Interviewer: The target is a DUF3221 domain-containing protein from Bacillaceae: MNKLLYLLVFVILISGCNTNGGSYQAILIYNNDRFILKGYDDKNEYTIDKEIGIVANKVNPNVMPNIHLWSNYLDKGTELFSSKEDSSVILVKRNDQIEVFLKESSD

The starting nanobody, numbered sequentially along its chain, is: QLQLVESGGGLVQPGGSLRLSCEASGFTFSDYAMYWYRQAPGKQRELVAFINHIGFTTYADSVKGRFTISRDNAKNTVYLQMNSLRPEDTAIYYCAKKNIRGNDLSTYWGKGTPVTVSS

Predicted starting complex, target first:
């Protein structure tokens, strides 16, 4: 009896701690990897190297994309660039600024 | 110095095929992604196909399964094989590349090659 109640409370507390009332983080799928938006490159750390792809589909912010060149944030047709400095990022130019997407580690 | 020269356009019947070529010069072709765009009368220029420097491709939904982009880095040439052509494929077809200077981007357009699909 009480163990089931504790499990329900435990699940609720974990969910409550992780609840932010909304969508997934901004995600881009490139090949089989998730890239997570980190923000604008305010410190000018990154330089565009090569154009590596174009976003093929935008899904709802409430959806986790899982297909190459899909994003829940970037519009279809958004151009994707590699960085000269760091192979773990993808760069997007928006409003004369660079947005940085960082590769989620190996999973 | 920088040039993109399209060829291979023409008049073709519905269901026919054409192969477009774009010969590039004035830059290191193998380092750059290449584009095919098209513009029909009274419409905005639209992406048709994209190929990056290592051969990864993207297609507009309207041409998937019918068109194939490819590149030959030894000849500095990008191709568009167009099969099962339809009247709605009638347009001027443009080869393009992104100019990249630091973080400054611009598009260089070829002169275009007209394609007409009509009986």
């Amino acid at each position: 009896m009480n163990k089931l109640l504790y499990l329900l409370v435990f699940v609720i507390l974990i969910s409550g701690c992780n609840t932010n009332g909304g969508s997934y983080q901004a995600i881009l799928i490139y090949n089989n990897d998730r890239f997570i938006l980190k923000g604008y490159d305010d410190k000018n750390e990154y330089t565009i190297d090569k154009e590596i792809g174009i976003v093929a589909n935008k899904v709802n912010p409430n959806v986790m994309p899982n297909i190459h060149l899909w994003s829940n944030y970037l519009d279809k047709g958004t151009e994707l660039f590699s960085s000269k400095e760091d192979s773990s990022v993808i760069l997007v130019k928006r409003n004369d600024q660079i947005e940085v997407f960082l590769k989620e580690s190996s999973d | 110095q920088l040039q993109l020269v399209e060829s291979g356009g023409g008049l073709v019947q519905p269901g026919g095929s054409l192969r477009l070529s774009c010969e590039a010069s004035g830059f290191t072709f193998s380092d750059y992604a290449m584009y095919w765009y098209r513009q029909a009368p009274g419409k905005q220029r639209e992406l048709v196909a994209f190929i990056n420097h290592i051969g990864f491709t993207t297609y507009a939904d309207s041409v998937k399964g019918r068109f194939t982009i490819s590149r030959d880095n030894a000849k500095n040439t990008v191709y568009l094989q167009m099969n099962s052509l339809r009247p709605e494929d009638t347009a001027i077809y443009y080869c393009a590349k992104k100019n990249i200077r630091g973080n400054d981007l611009s598009t260089y357009w070829g002169k275009g090659t007209p394609v007409t699909v009509s009986s």

Designer: All structures and binding changes here are computed predictions, not measurements.

Interviewer: What does Y35K in the binder's CDR1 do?

Designer: It ranks better and becomes the baseline. Tyr35 hydrogen-bonds to the target's Glu51 and Glu79, whereas lysine forms salt bridges with both and still touches Ile54. A positive charge probably suits this acidic pair.

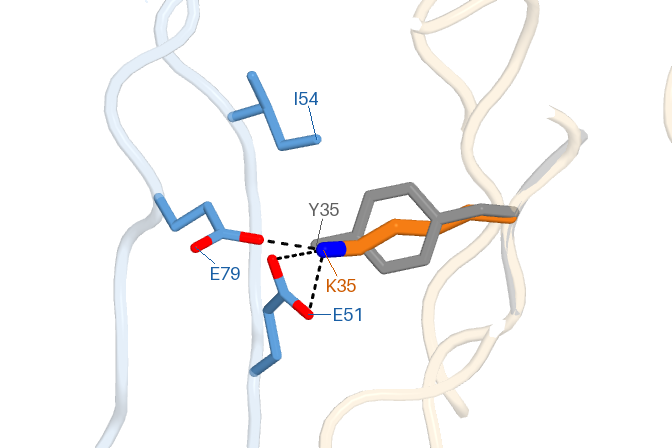
Y35K beside Glu51, Ile54 and Glu79, with the old side chain gray, the new orange and target residues blue. Dashes in these pictures mark polar contacts in a single prediction; the text follows the consensus of the predictions, so the two can differ.

Interviewer: And A33N, N52V and I100F together?

Designer: That mutant ranks far worse. The original residues touch target Glu51, Ile52 and the patch around Ile48 and Phe81, respectively. The mutant cannot be placed reliably, so the cause is unclear.

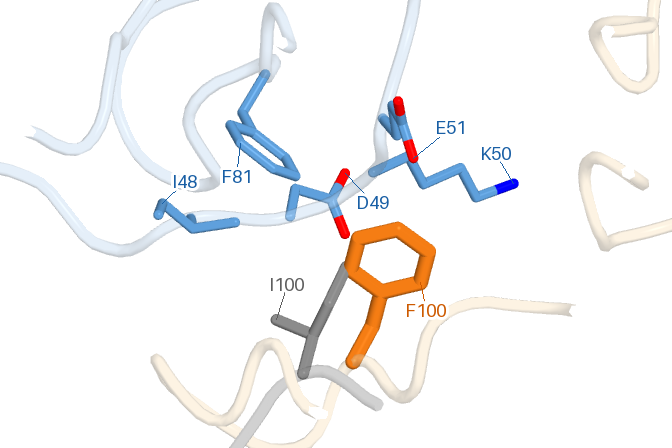
I100F near target Ile48, Lys50 and Phe81.

Interviewer: How about K35Y with F56Y?

Designer: It ranks lower. Binder Tyr56 adds a hydrogen bond to target Asn31, but that apparently cannot offset losing the salt bridges at position 35.

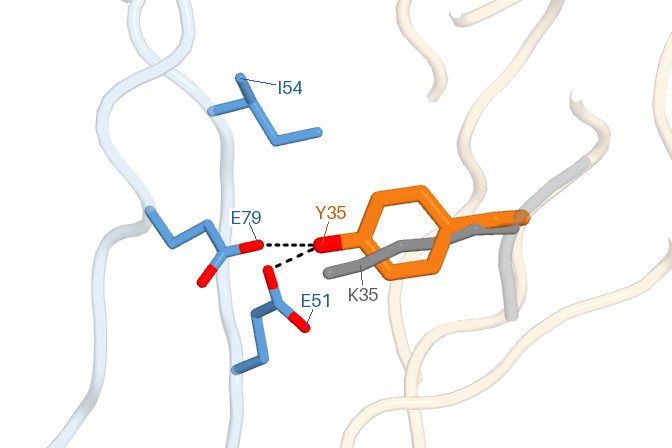
K35Y beside target Glu51, Ile54 and Glu79.

Interviewer: What of N52S, K98R and G102M?

Designer: They rank higher, and all three join the baseline. Binder Ser52 rests against target Ile52 without asparagine's backbone hydrogen bond, Arg98 keeps the salt bridge to target Glu79, and Met102 finds no lasting partner. Binder Phe56 also settles against target Tyr30, Asn31 and His68. No single replacement can take the credit.

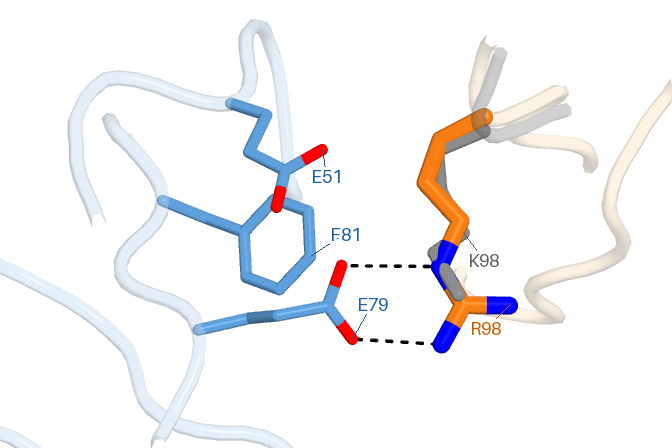
K98R near target Glu51, Glu79 and Phe81.

Interviewer: What happens with T58S in CDR2?

Designer: It is predicted to destabilize the complex. Threonine hydrogen-bonds to the target's Ile54 backbone and lies against Ile54 and Ala56, while serine only grazes the surface. The missing methyl group probably helps seat this residue.

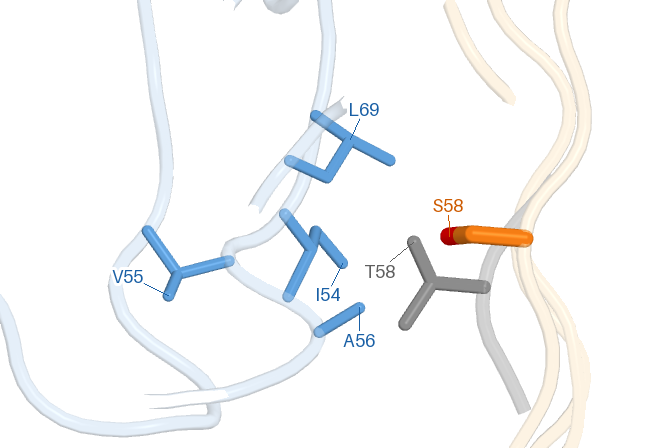
T58S near target Ile54, Ala56 and Leu69.

Interviewer: And K35Y with F56G?

Designer: The pair ranks far lower, with no trustworthy binding geometry. It removes both the charge facing the target's glutamates and the ring against its Tyr30, Asn31 and His68; either loss may contribute.

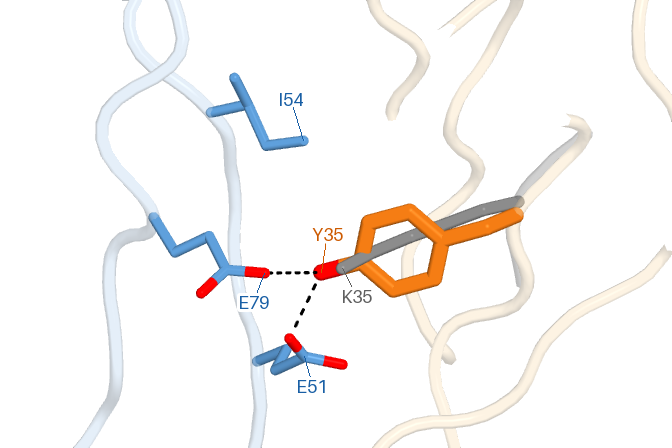
K35Y with target Glu51, Ile54 and Glu79.

Interviewer: How does I100N in CDR3 fare?

Designer: It ranks far worse. Isoleucine covers the target's hydrophobic Ile48 and Phe81, whereas asparagine hydrogen-bonds to its Asp49 backbone. Binder Asn103 also loses its bonds to the target backbone at Tyr46 and Ile48, suggesting that Ile100 positions the loop.

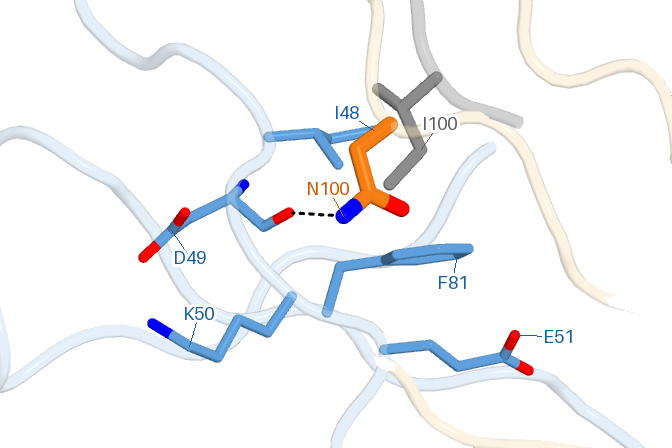
I100N near target Ile48, Asp49 and Phe81.

Interviewer: What about K35Y, S52N and S106G?

Designer: This mutant ranks far lower, and its placement is uncertain. It gives up the Lys35 charge, alters the residue against target Ile52, and changes a serine with no consistent contact. Their effects cannot be separated.

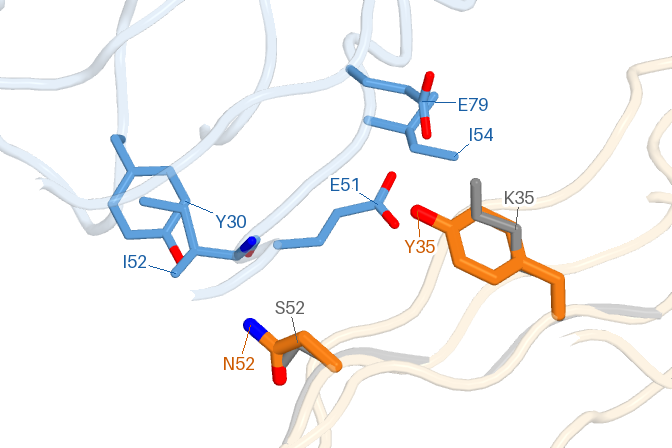
S52N and K35Y, overlaid on the baseline pose, near target Glu51, Ile52 and Glu79.

Interviewer: And Y32H with K35Y and S52N?

Designer: It ranks far worse. A hydrogen bond to target Glu79 replaces the Lys35 salt bridges, a likely cost, although binder Asn52 regains its bond to the target's Ile52 backbone. Neither residue at binder position 32 engages steadily.

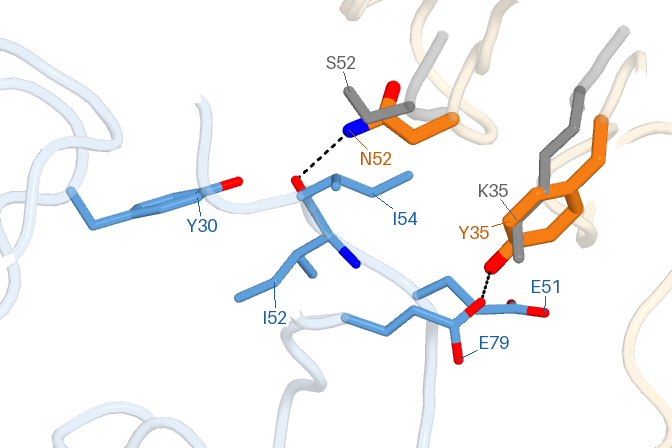
K35Y and S52N near target Glu51, Ile52 and Glu79.

Interviewer: What do F56Q and N103S do?

Designer: They are predicted to destabilize the complex greatly. Binder Gln56 trades ring packing for hydrogen bonds to target Tyr30 and Asn31. Ser103, perhaps too short, loses asparagine's hold on the target backbone, and binder Thr58 and Ile100 shed contacts too.

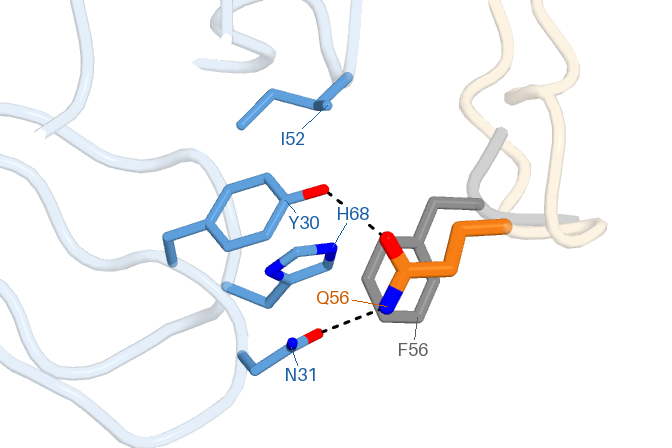
F56Q near target Tyr30, Asn31 and His68.

Interviewer: How about K35Y with N103Y?

Designer: That ranks far lower, with no dependable pose to inspect. Removing both the lysine that pairs with the target's glutamates and the amide that bonds to its backbone is a plausible cause.

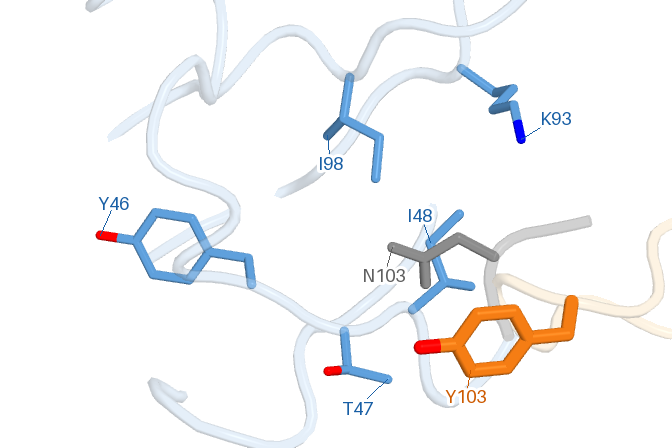
N103Y, overlaid on the baseline pose, near target Tyr46, Ile48 and Lys93.

Interviewer: And F56V with T58F?

Designer: Together they are predicted to stabilize the complex, and both enter the baseline. Binder Val56 only brushes the patch its predecessor covered. Phe58 gives up threonine's hydrogen bond but spreads across target Ile54, Val55, Ala56 and Lys76. That broader packing may outweigh the losses, though neither replacement appears alone.

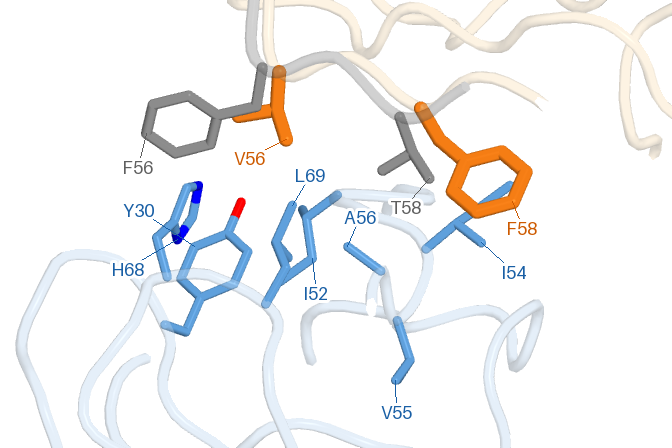
T58F and F56V near target Tyr30, Ile54, Val55, Ala56 and His68.

Interviewer: What of D31Y, F58L and R98Y?

Designer: They rank far worse. The binder's Asp31 against target Lys50, its Phe58 ring and its charge facing target Glu79 all go at once. Without a credible pose, blame cannot be assigned.

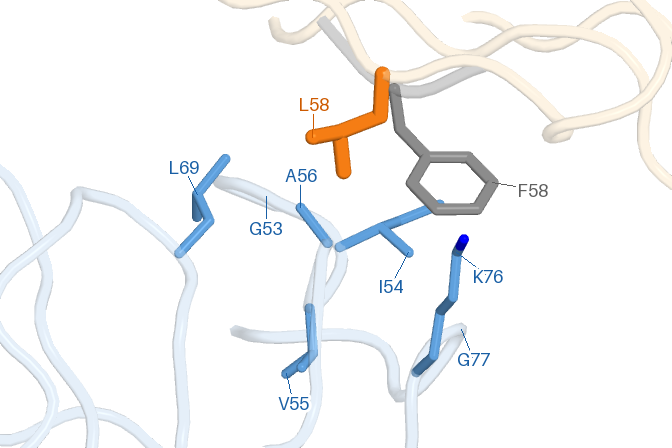
F58L, overlaid on the baseline pose, near target Ile54, Val55, Ala56 and Lys76.

Interviewer: How do F58W, R98H and N103R fare?

Designer: The mutant ranks lower. Binder Trp58 keeps only target Ile54, and His98 meets target Glu79 with a hydrogen bond instead of a salt bridge. Arg103 reaches the target's Asp41 and Asn44 but releases its Ile48. The new contacts, including a salt bridge to Asp41, seem not to compensate.

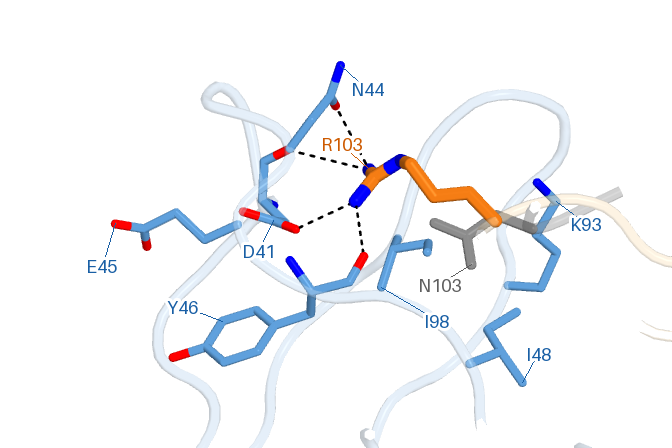
N103R near target Asp41, Asn44, Tyr46 and Ile48.

Interviewer: And K35Y, V56F and F58T?

Designer: They rank far lower, and no reliable arrangement emerges. These reversions undo two earlier gains, so losing the Lys35 salt bridges along with the Phe58 packing may explain it.

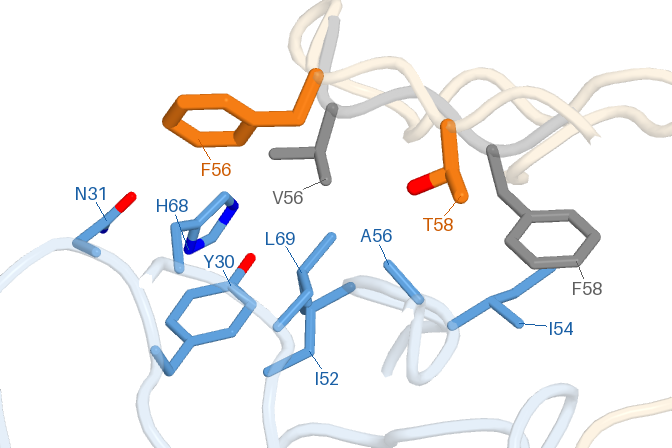
V56F and F58T near target Tyr30, Asn31, Ile54 and Ala56.

Interviewer: What does D31Q do?

Designer: It ranks about level, so the baseline keeps Asp31. Glutamine stays against target Lys50 and adds a hydrogen bond, while binder Phe58 loses touch with target Lys76. The two may cancel.

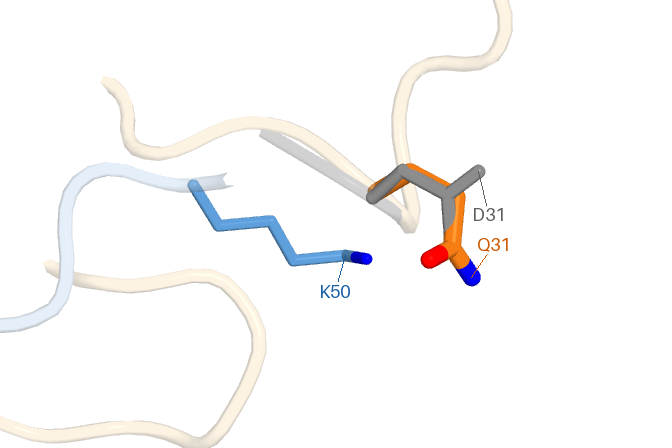
D31Q beside target Lys50.

Interviewer: And K35W?

Designer: It ranks worse. Tryptophan lies against target Glu51, Ile54 and Glu79 and hydrogen-bonds to Glu51, but cannot form salt bridges. As with tyrosine, a neutral ring seems a poor substitute for charge.

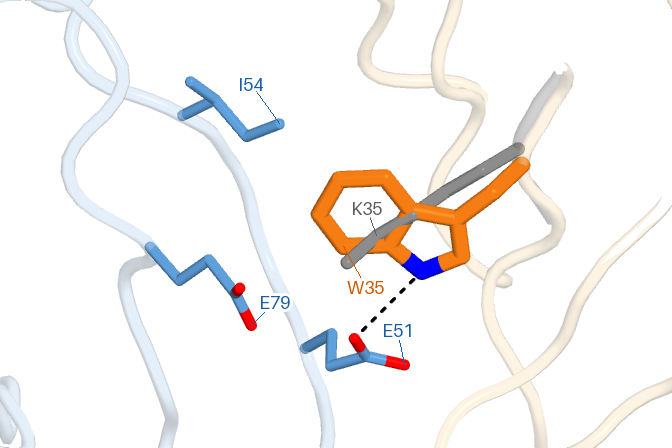
K35W beside target Glu51, Ile54 and Glu79.

Interviewer: Which design ranks highest overall?

Designer: The one carrying Y35K, N52S, F56V, T58F, K98R and G102M, which ranks far better than the start and has a confidently predicted interface: QLQLVESGGGLVQPGGSLRLSCEASGFTFSDYAMKWYRQAPGKQRELVAFISHIGVTFYADSVKGRFTISRDNAKNTVYLQMNSLRPEDTAIYYCAKRNIRMNDLSTYWGKGTPVTVSS

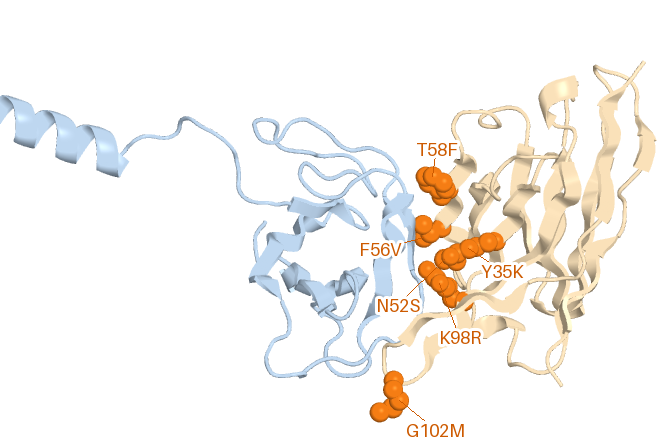
The final complex, with the target pale blue, the binder pale orange and side chains that differ from the start as orange spheres.

Interviewer: So what does this target want from a binder?

Designer: The predictions favor positive charge facing its Glu51 and Glu79, most clearly lysine at binder position 35, accompanied by arginine or lysine at 98. They also favor hydrophobic cover: Ile100 over target Ile48 and Phe81, and Phe58, paired with Val56, along target Ile54 to Ala56. Binder Asn103 appears to anchor CDR3 to the target backbone, though it changes only in combinations.

Binder Phe50 lies along target Glu51 to Ile54, while Asp61 and Asp104 pair with target Lys76 and Lys93; these three are never varied. The predictions argue against neutral aromatics at 35, serine at 58 and a polar residue such as asparagine at 100. Here, a new hydrogen bond seldom makes up for lost charge pairing or hydrophobic packing.